Side-chain changes in a minibinder against a YopT-type peptidase domain protein

The target is a peptidase C58 YopT-type domain-containing protein from Acidobacteriota. Its site combines a largely helical stretch with neighbouring loops, both bearing hydrophobic and basic side chains.

Target sequence: MPIAYAGINPTLKIDTRQLQKTEKLSLNRATGVLFKNRRGVCISMVVDWIDKCQRIPGGVTDISELKSGLALSLAQTAYMRHAFQEGSDSNDKSFIENQGLTISTYSSLENKFFSTKKGRLQRMATALAGLVGYAYIGVSGDGGHALGYRRERGLIQCLDPNEGILEFNSGTEFAKWFPAYMLGEYPDVVDRLELTKIRG

Starting binder, 83 residues with three helices: MKVRLSDYPNSSFFESLADLLIYIARKLKESGKNKELYEKLIYYIRRIEELFNEEHEKEEVERFIRELLSFEDEAVREFKRSN

Here is the predicted structure of the unmutated complex.
């Protein structure tokens, strides 16, 4: 699966695709159990990854250090059930805090007069490239997705649960790569961008 | 009045719940344990798919939501007890 964009080919350190994938129970067509696209466990996986990277010297280096698929699914479903039952009070920020992480700043970039998807992604990429620490990235439009970002002692990583933990050689490479990657892989999911910085 | 599950605010909950139920059903099928729960899981997964994609009477959909939330609690509890 292509992860190279804008001439940047990040290193895939850990494949998270199997952990992210929620497989439909495959029955023959006569039984008719077919279920369309799902969000996977992207919100809970990103939050777990950030938490584990803060707790484990050297960060997450093995897939087994993340929560199991069941644990991730239970956490995400419980959060989403709460959001459904309460109407509007639940959001990713409350989930992040409930998992024990401390938010230092929150910002959003959304459709405004004369702003483009590419321009907003470039601004987010620049903000991330200058960040030391951790970030939770929320993107939405026709659907939603979550990504993670980490920069510590020269190490720069981005978790996209649909691909894996990707590692970059510099902030400049990440900043060039990120807008192109998001436009290429998520063109319909980048109308609103949210950046939540997590305090170490 | 006719509605879909997808018409409700925060309806992505139903997609996440379907994923969870499918996960549990797959594990029960693999282990061969608890055929009764497995059959209930399949029923609710099919009903979620149907009501998410097709319009039904609002009273029917809301009754199903109440049943589904009760079943989620039962299914998670019963699966955890056996695993």

All structures and changes in binding described here are computed, not measured. Each mutant is made from, and compared with, the best design so far, called the incumbent. Target residues are marked as such; all others belong to the binder.

1. S70K and F79Y alter helix 3, where Ser70 makes no lasting target contact and Phe79 rests on target Leu70. The prediction makes this pair a loser by a wide margin. Tyr79 still meets target Leu70 and Lys70 gains no partner, while Phe13 loses target Thr77. The added hydroxyl may suit this hydrophobic spot poorly, but neither change is isolated.

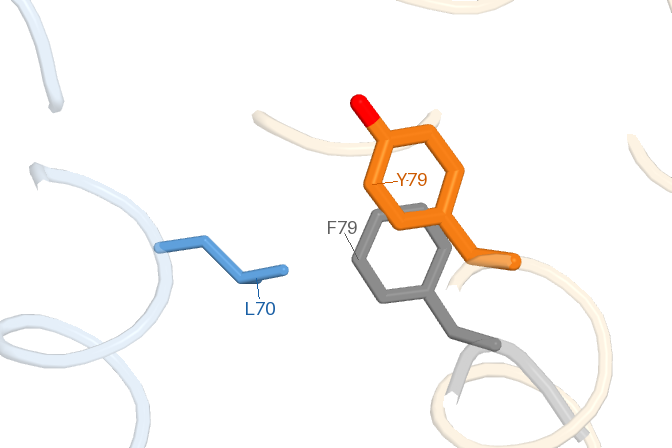
F79Y beside target Leu70, with the old side chain gray, the new one orange and target residues blue. These views use one predicted model apiece and draw its polar contacts as dashes; the text goes by what most predictions agree on, which may be fewer bonds.

2. This mutant combines S12E, D19N, E49R and F52Y. Ser12 hydrogen-bonds to target Arg39, Asp19 grazes target Thr22 and Gly40, Glu49 contacts target Leu34 and Phe35, and Phe52 has no steady partner. The predicted effect is stronger binding, and the mutant becomes the incumbent. Glu12 forms a salt bridge with target Arg39, Asn19 hydrogen-bonds to target Thr22, Arg49 bonds to the backbone of target Arg29, and Tyr52 meets target Phe35. Better polar pairing plausibly helps, though no single change can be credited.

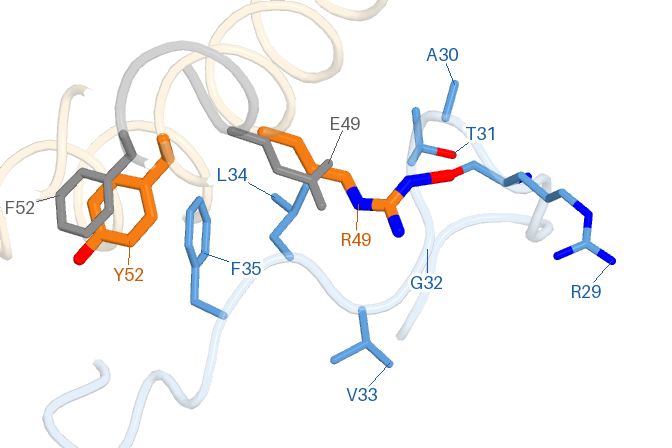
E49R and F52Y beside target residues Arg29 to Phe35.

3. Helix 1 is changed by L20F and Y23L. Leu20 lies against target Ser73, Leu74 and Thr77, and Tyr23 against target Thr22, Gly69, Leu70 and Ser73. What follows is a predicted enhancement of binding, and both changes are carried forward. Phe20 covers target Leu70, Ser73 and Leu74, Leu23 keeps target Leu70, and Glu12 and Glu15 gain contacts with target Arg38. Moving the aromatic ring one helical turn may seat the helix better.

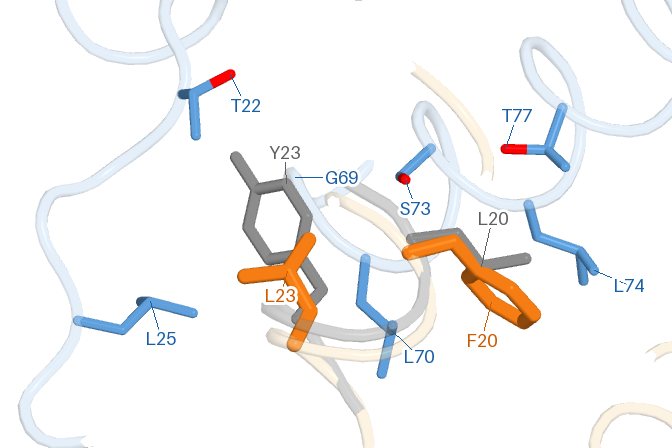
Y23L and L20F near target Thr22, Leu70, Ser73, Leu74 and Thr77.

4. E12K, L17M, A18T and L23M replace the glutamate paired with target Arg38 and Arg39 and the residues touching target Thr77, Phe35 and Leu70, respectively. The set is a heavy loser in predicted binding. No reliable bound arrangement emerges, so new contacts are unknown. Repulsion between Lys12 and the two arginines is one plausible cause.

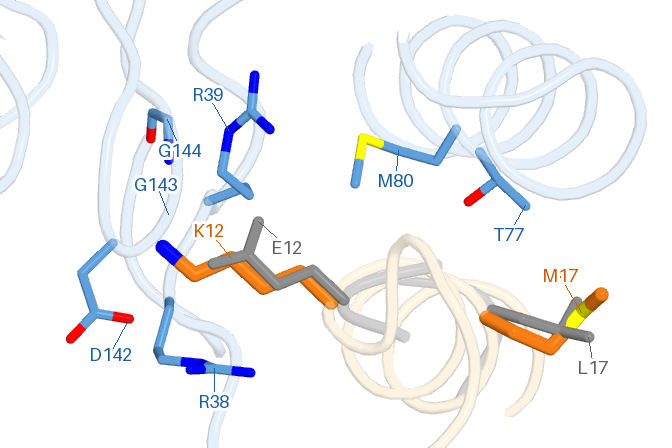
E12K and L17M overlaid on the incumbent's pose, near target Arg38, Arg39, Thr77 and Met80.

5. L17I and I45Y change Leu17, which touches target Thr77, and Ile45 of helix 2, which touches target Thr31 and Phe35. The expected effect is weaker binding. Ile17 keeps its partner, but Tyr45 only brushes target Glu23 and Leu27, and several contacts with target Arg38 disappear. Tyrosine may be too large for the isoleucine's place.

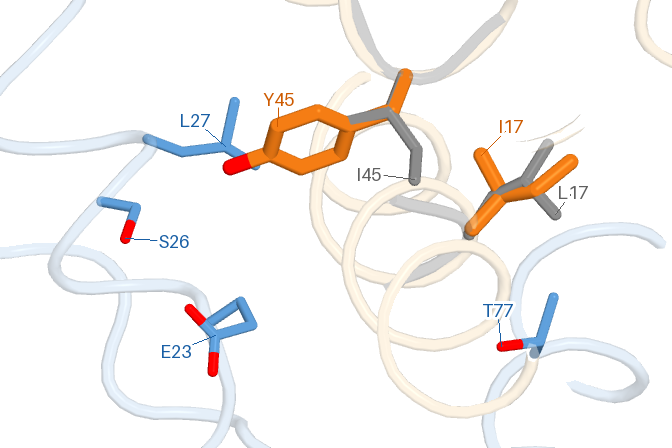
I45Y and L17I near target Glu23, Leu27 and Thr77, with the incumbent overlaid on the mutant's pose.

6. The binder is changed by S16N, L17V, R26I and I65V. Ser16 contacts target Thr77 and Met80, Leu17 target Thr77, Arg26 target Leu25, and Ile65 target Phe84. Modelled binding is impaired. Asn16 bonds to the backbone of target Gly40, Ile26 meets target Lys24 and Leu27, and both valines keep the old partners. Ile22 and Ile45 lose target Phe35, however, suggesting a less favorable fit against the loop.

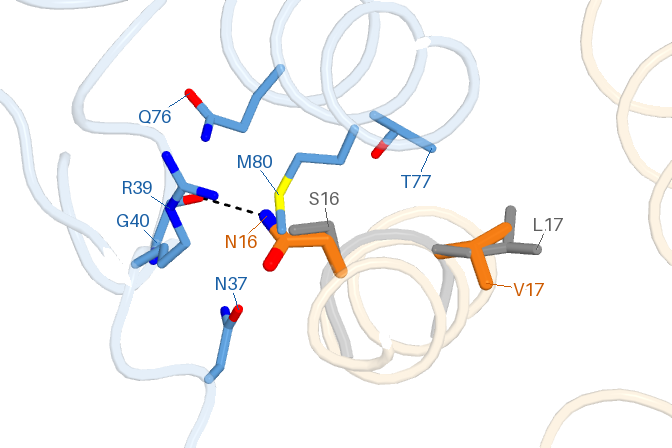
S16N and L17V near target Gly40, Thr77 and Met80.

7. F20I, I45K, R46K and E72R span all three helices. Phe20 covers target Leu70, Ser73 and Leu74, Ile45 meets target Thr31 and Phe35, Arg46 grazes target Thr31, and Glu72 pairs with target Arg81. This mutant is predicted to lose by a large margin, and it cannot be placed on the target with confidence. Reduced hydrophobic packing and a positive charge facing target Arg81 could both contribute.

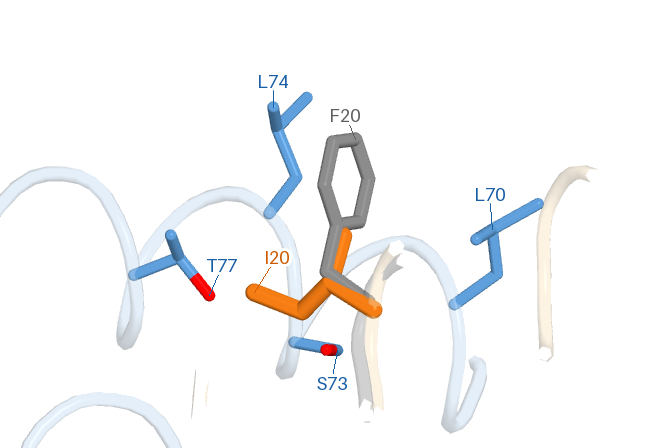
F20I overlaid on the incumbent's pose, beside target Leu70, Ser73, Leu74 and Thr77.

8. L23V and I24T alter neighbours at target Leu70, which Leu23 packs against and Ile24 only skims. The computed effect is much weaker binding. Both contacts persist and Val23 adds target Glu23, but two polar links to target Arg38 are lost, as is Ile45's contact with target Phe35. Valine and threonine are smaller and poorer helix formers, so they may unsettle helix 1.

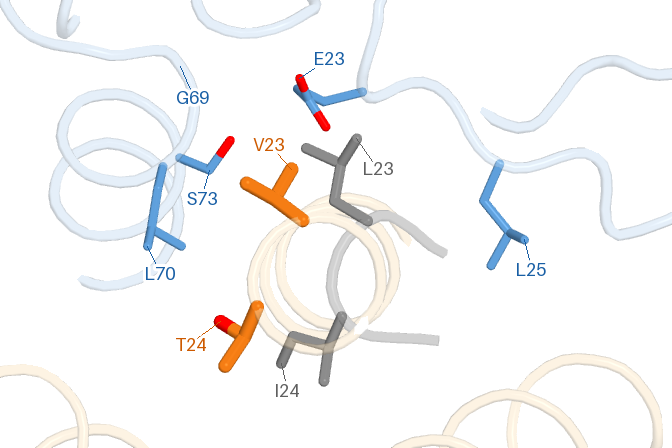
L23V and I24T near target Glu23, Leu70 and Ser73.

9. The changes are L17F, I24V, Y38D and F79Y. Leu17 touches target Thr77, Phe79 and, faintly, Ile24 touch target Leu70, and Tyr38 has no stable target partner. Severe impairment of binding is predicted. These contacts survive and Tyr79 adds target Leu74, yet Glu12 and Glu15 lose their salt bridges to target Arg38. Altered packing within the binder may displace the two glutamates.

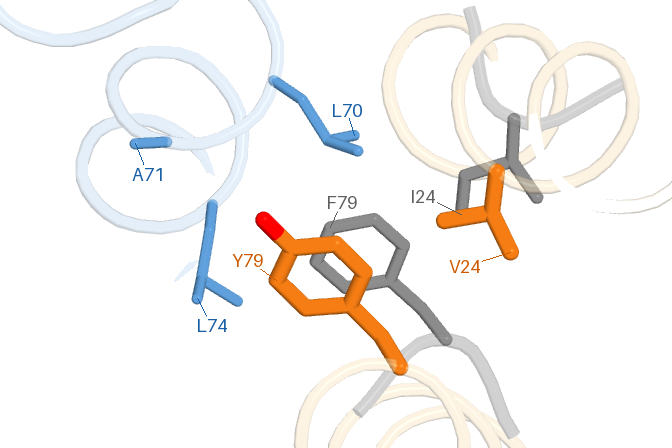
F79Y and I24V beside target Leu70, Ala71 and Leu74.

10. K29G and R49Y replace Lys29, which just reaches target Ser26, and Arg49, which lies on target Val33 and Phe35. The pair is about neutral for predicted binding and is not carried forward. Gly29 makes no steady contact, while Tyr49 keeps both of the arginine's partners. Position 49 may therefore supply packing surface more than charge.

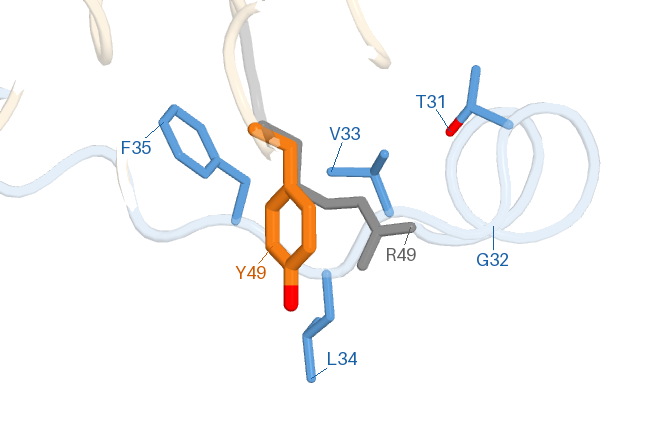
R49Y beside target residues Thr31 to Phe35.

11. E12V, F13Q, E15A and N19S all fall in helix 1. Both glutamates pair with target Arg38, and Glu12 also with target Arg39. Phe13 sits against target Met80, Arg81 and Phe84, and Asn19 bonds to target Thr22. Binding is expected to become far weaker, and no dependable complex is obtained. Removing salt bridges and aromatic packing together probably leaves too little to hold the helix.

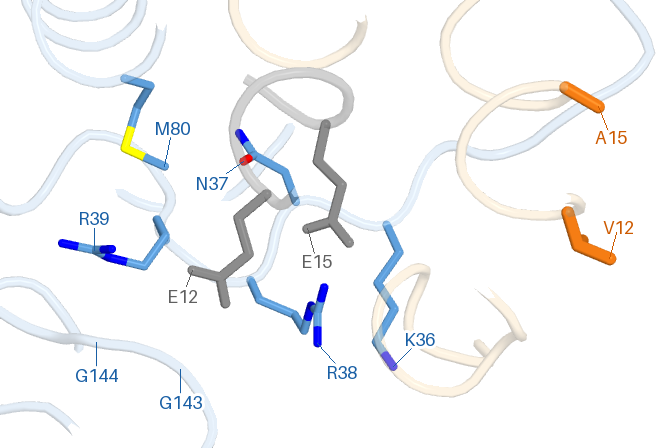
E12V and E15A overlaid on the incumbent's pose, near target Lys36 to Arg39.

12. The binder receives P9E, A18L, R46H and R49Y. Pro9 grazes target Phe84 and Arg46 target Thr31, while Ala18 and Arg49 share target Phe35. What follows is a predicted impairment. Leu18 and Tyr49 retain target Phe35, and Glu9 and His46 make only marginal contacts, but Glu15 trades target Arg38 for target Phe35 and Asn37. Extra bulk at position 18 may shift the binder against this loop.

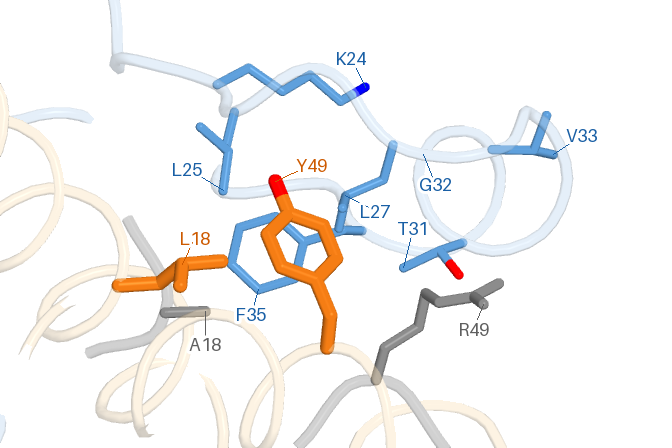
R49Y and A18L near target Leu25, Leu27, Val33 and Phe35.

13. F14V and L69Q change Phe14, which leans on target Phe84, and Leu69, which meets target Arg81 through packing and a backbone hydrogen bond. The pair is a heavy loser in modelled binding. Val14 has no steady target contact, and Gln69 only skims target Arg81, Phe84 and Gln85. Both changes probably erode the same hydrophobic cluster.

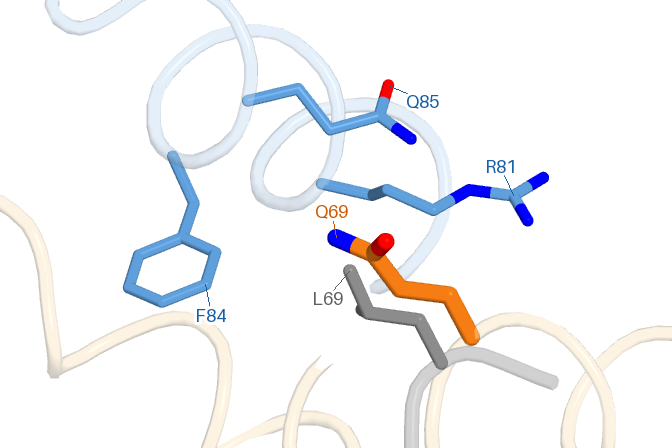
L69Q beside target Arg81, Phe84 and Gln85.

14. This mutant carries F20Y, A25Y, R26I and K29W. Phe20 covers target Leu70, Ser73 and Leu74, Ala25 lacks a steady partner, Arg26 touches target Leu25, and Lys29 brushes target Ser26. The predicted effect is much weaker binding. Its placement is too uncertain for contacts to explain this, though two added aromatic side chains could cause crowding.

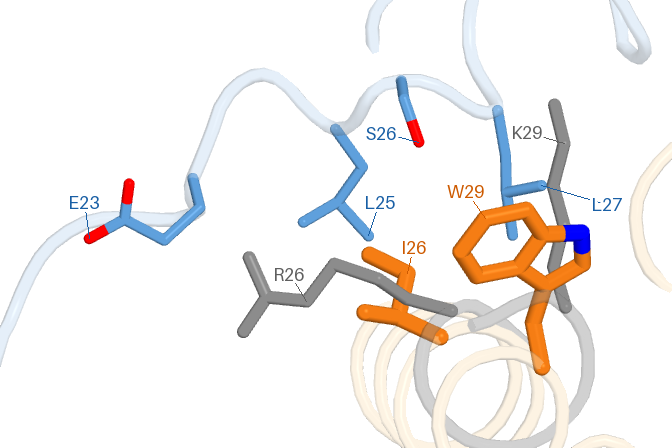
R26I and K29W overlaid on the incumbent's pose, near target Glu23, Leu25, Ser26 and Leu27.

15. The binder is changed by F14Y and R26K, at residues touching target Phe84 and Leu25, respectively. A large impairment of computed binding follows. Lys26 forms a salt bridge with target Glu23, but Tyr14 and Phe13 both lose target Phe84, and Asn10 loses its bond to the backbone of target Ala83. The hydroxyl may disrupt a closely fitted aromatic cluster.

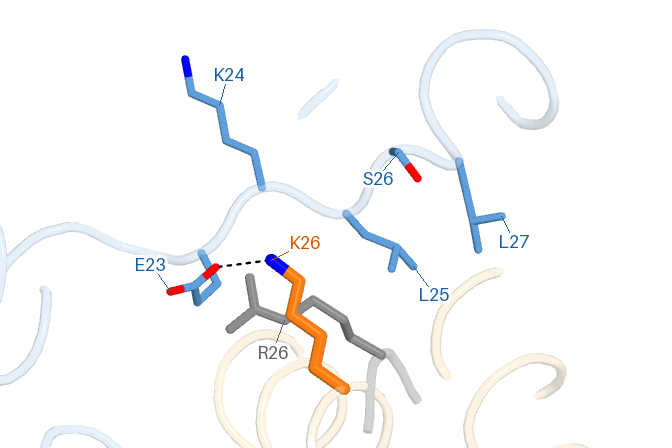
R26K beside target residues Glu23 to Leu27.

16. F14Y and K29E change Phe14, against target Phe84, and Lys29, in slight contact with target Ser26. The prediction makes this pair a loser by far. Neither new residue holds a target contact, and again Phe13 loses target Phe84 and Asn10 target Ala83. The same losses with a different second change point to Tyr14, although it is never tested alone.

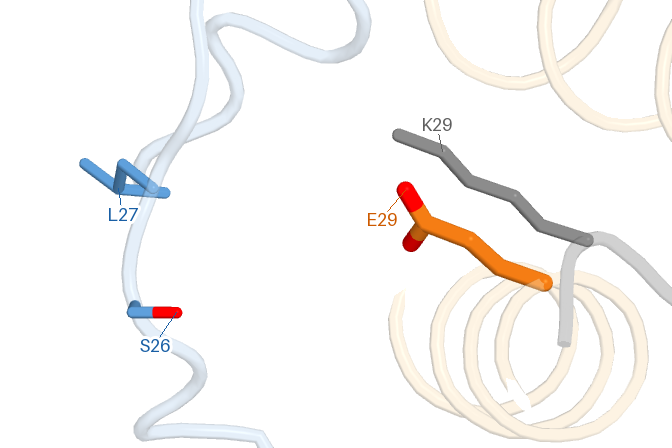
K29E beside target Ser26 and Leu27.

The best design is mutant 3, which carries S12E, D19N, L20F, Y23L, E49R and F52Y. It is predicted to bind far better than the start, with a confidently modelled interface.

Final sequence: MKVRLSDYPNSEFFESLANFLILIARKLKESGKNKELYEKLIYYIRRIRELYNEEHEKEEVERFIRELLSFEDEAVREFKRSN

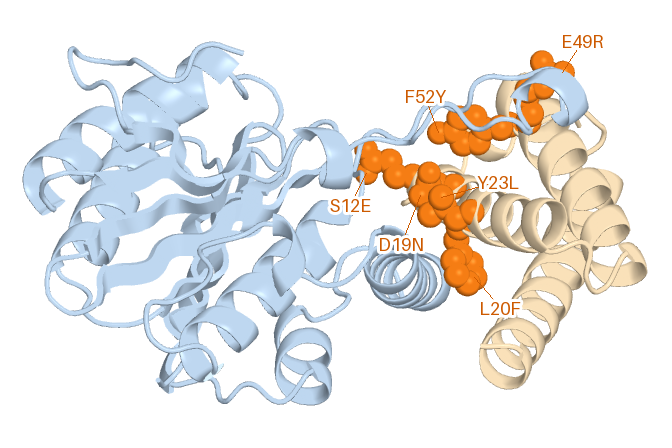
The final complex, with the target pale blue, the binder pale orange and side chains that differ from the start as orange spheres.

The predictions favor a binder whose helix 1 joins charge pairing with hydrophobic packing, although every preference is inferred from grouped changes. Glutamates at 12 and 15 suit the loop bearing target Arg38 and Arg39, and Asn19 offers a hydrogen bond to target Thr22. Phe13 and Phe14, supported by Tyr8, Asn10 and Ile65, gather around target Phe84. Phe20, Leu23, Val76 and Phe79 cover the patch formed by target Leu70 and Leu74, while Ser16 and Leu17 meet target Thr77. Small or aliphatic residues at 18, 22 and 45 fit target Phe35, and Leu69 with the acidic Glu72 and Asp73 holds target Arg81. Position 49 appears to accept arginine or tyrosine.

The predictions disfavor mutants that remove or reverse the acidic charges facing the target's arginines, add a hydroxyl to Phe14, Phe20 or Phe79, shrink Phe14 or Leu23, replace Leu17, or enlarge Ala18 or Ile45.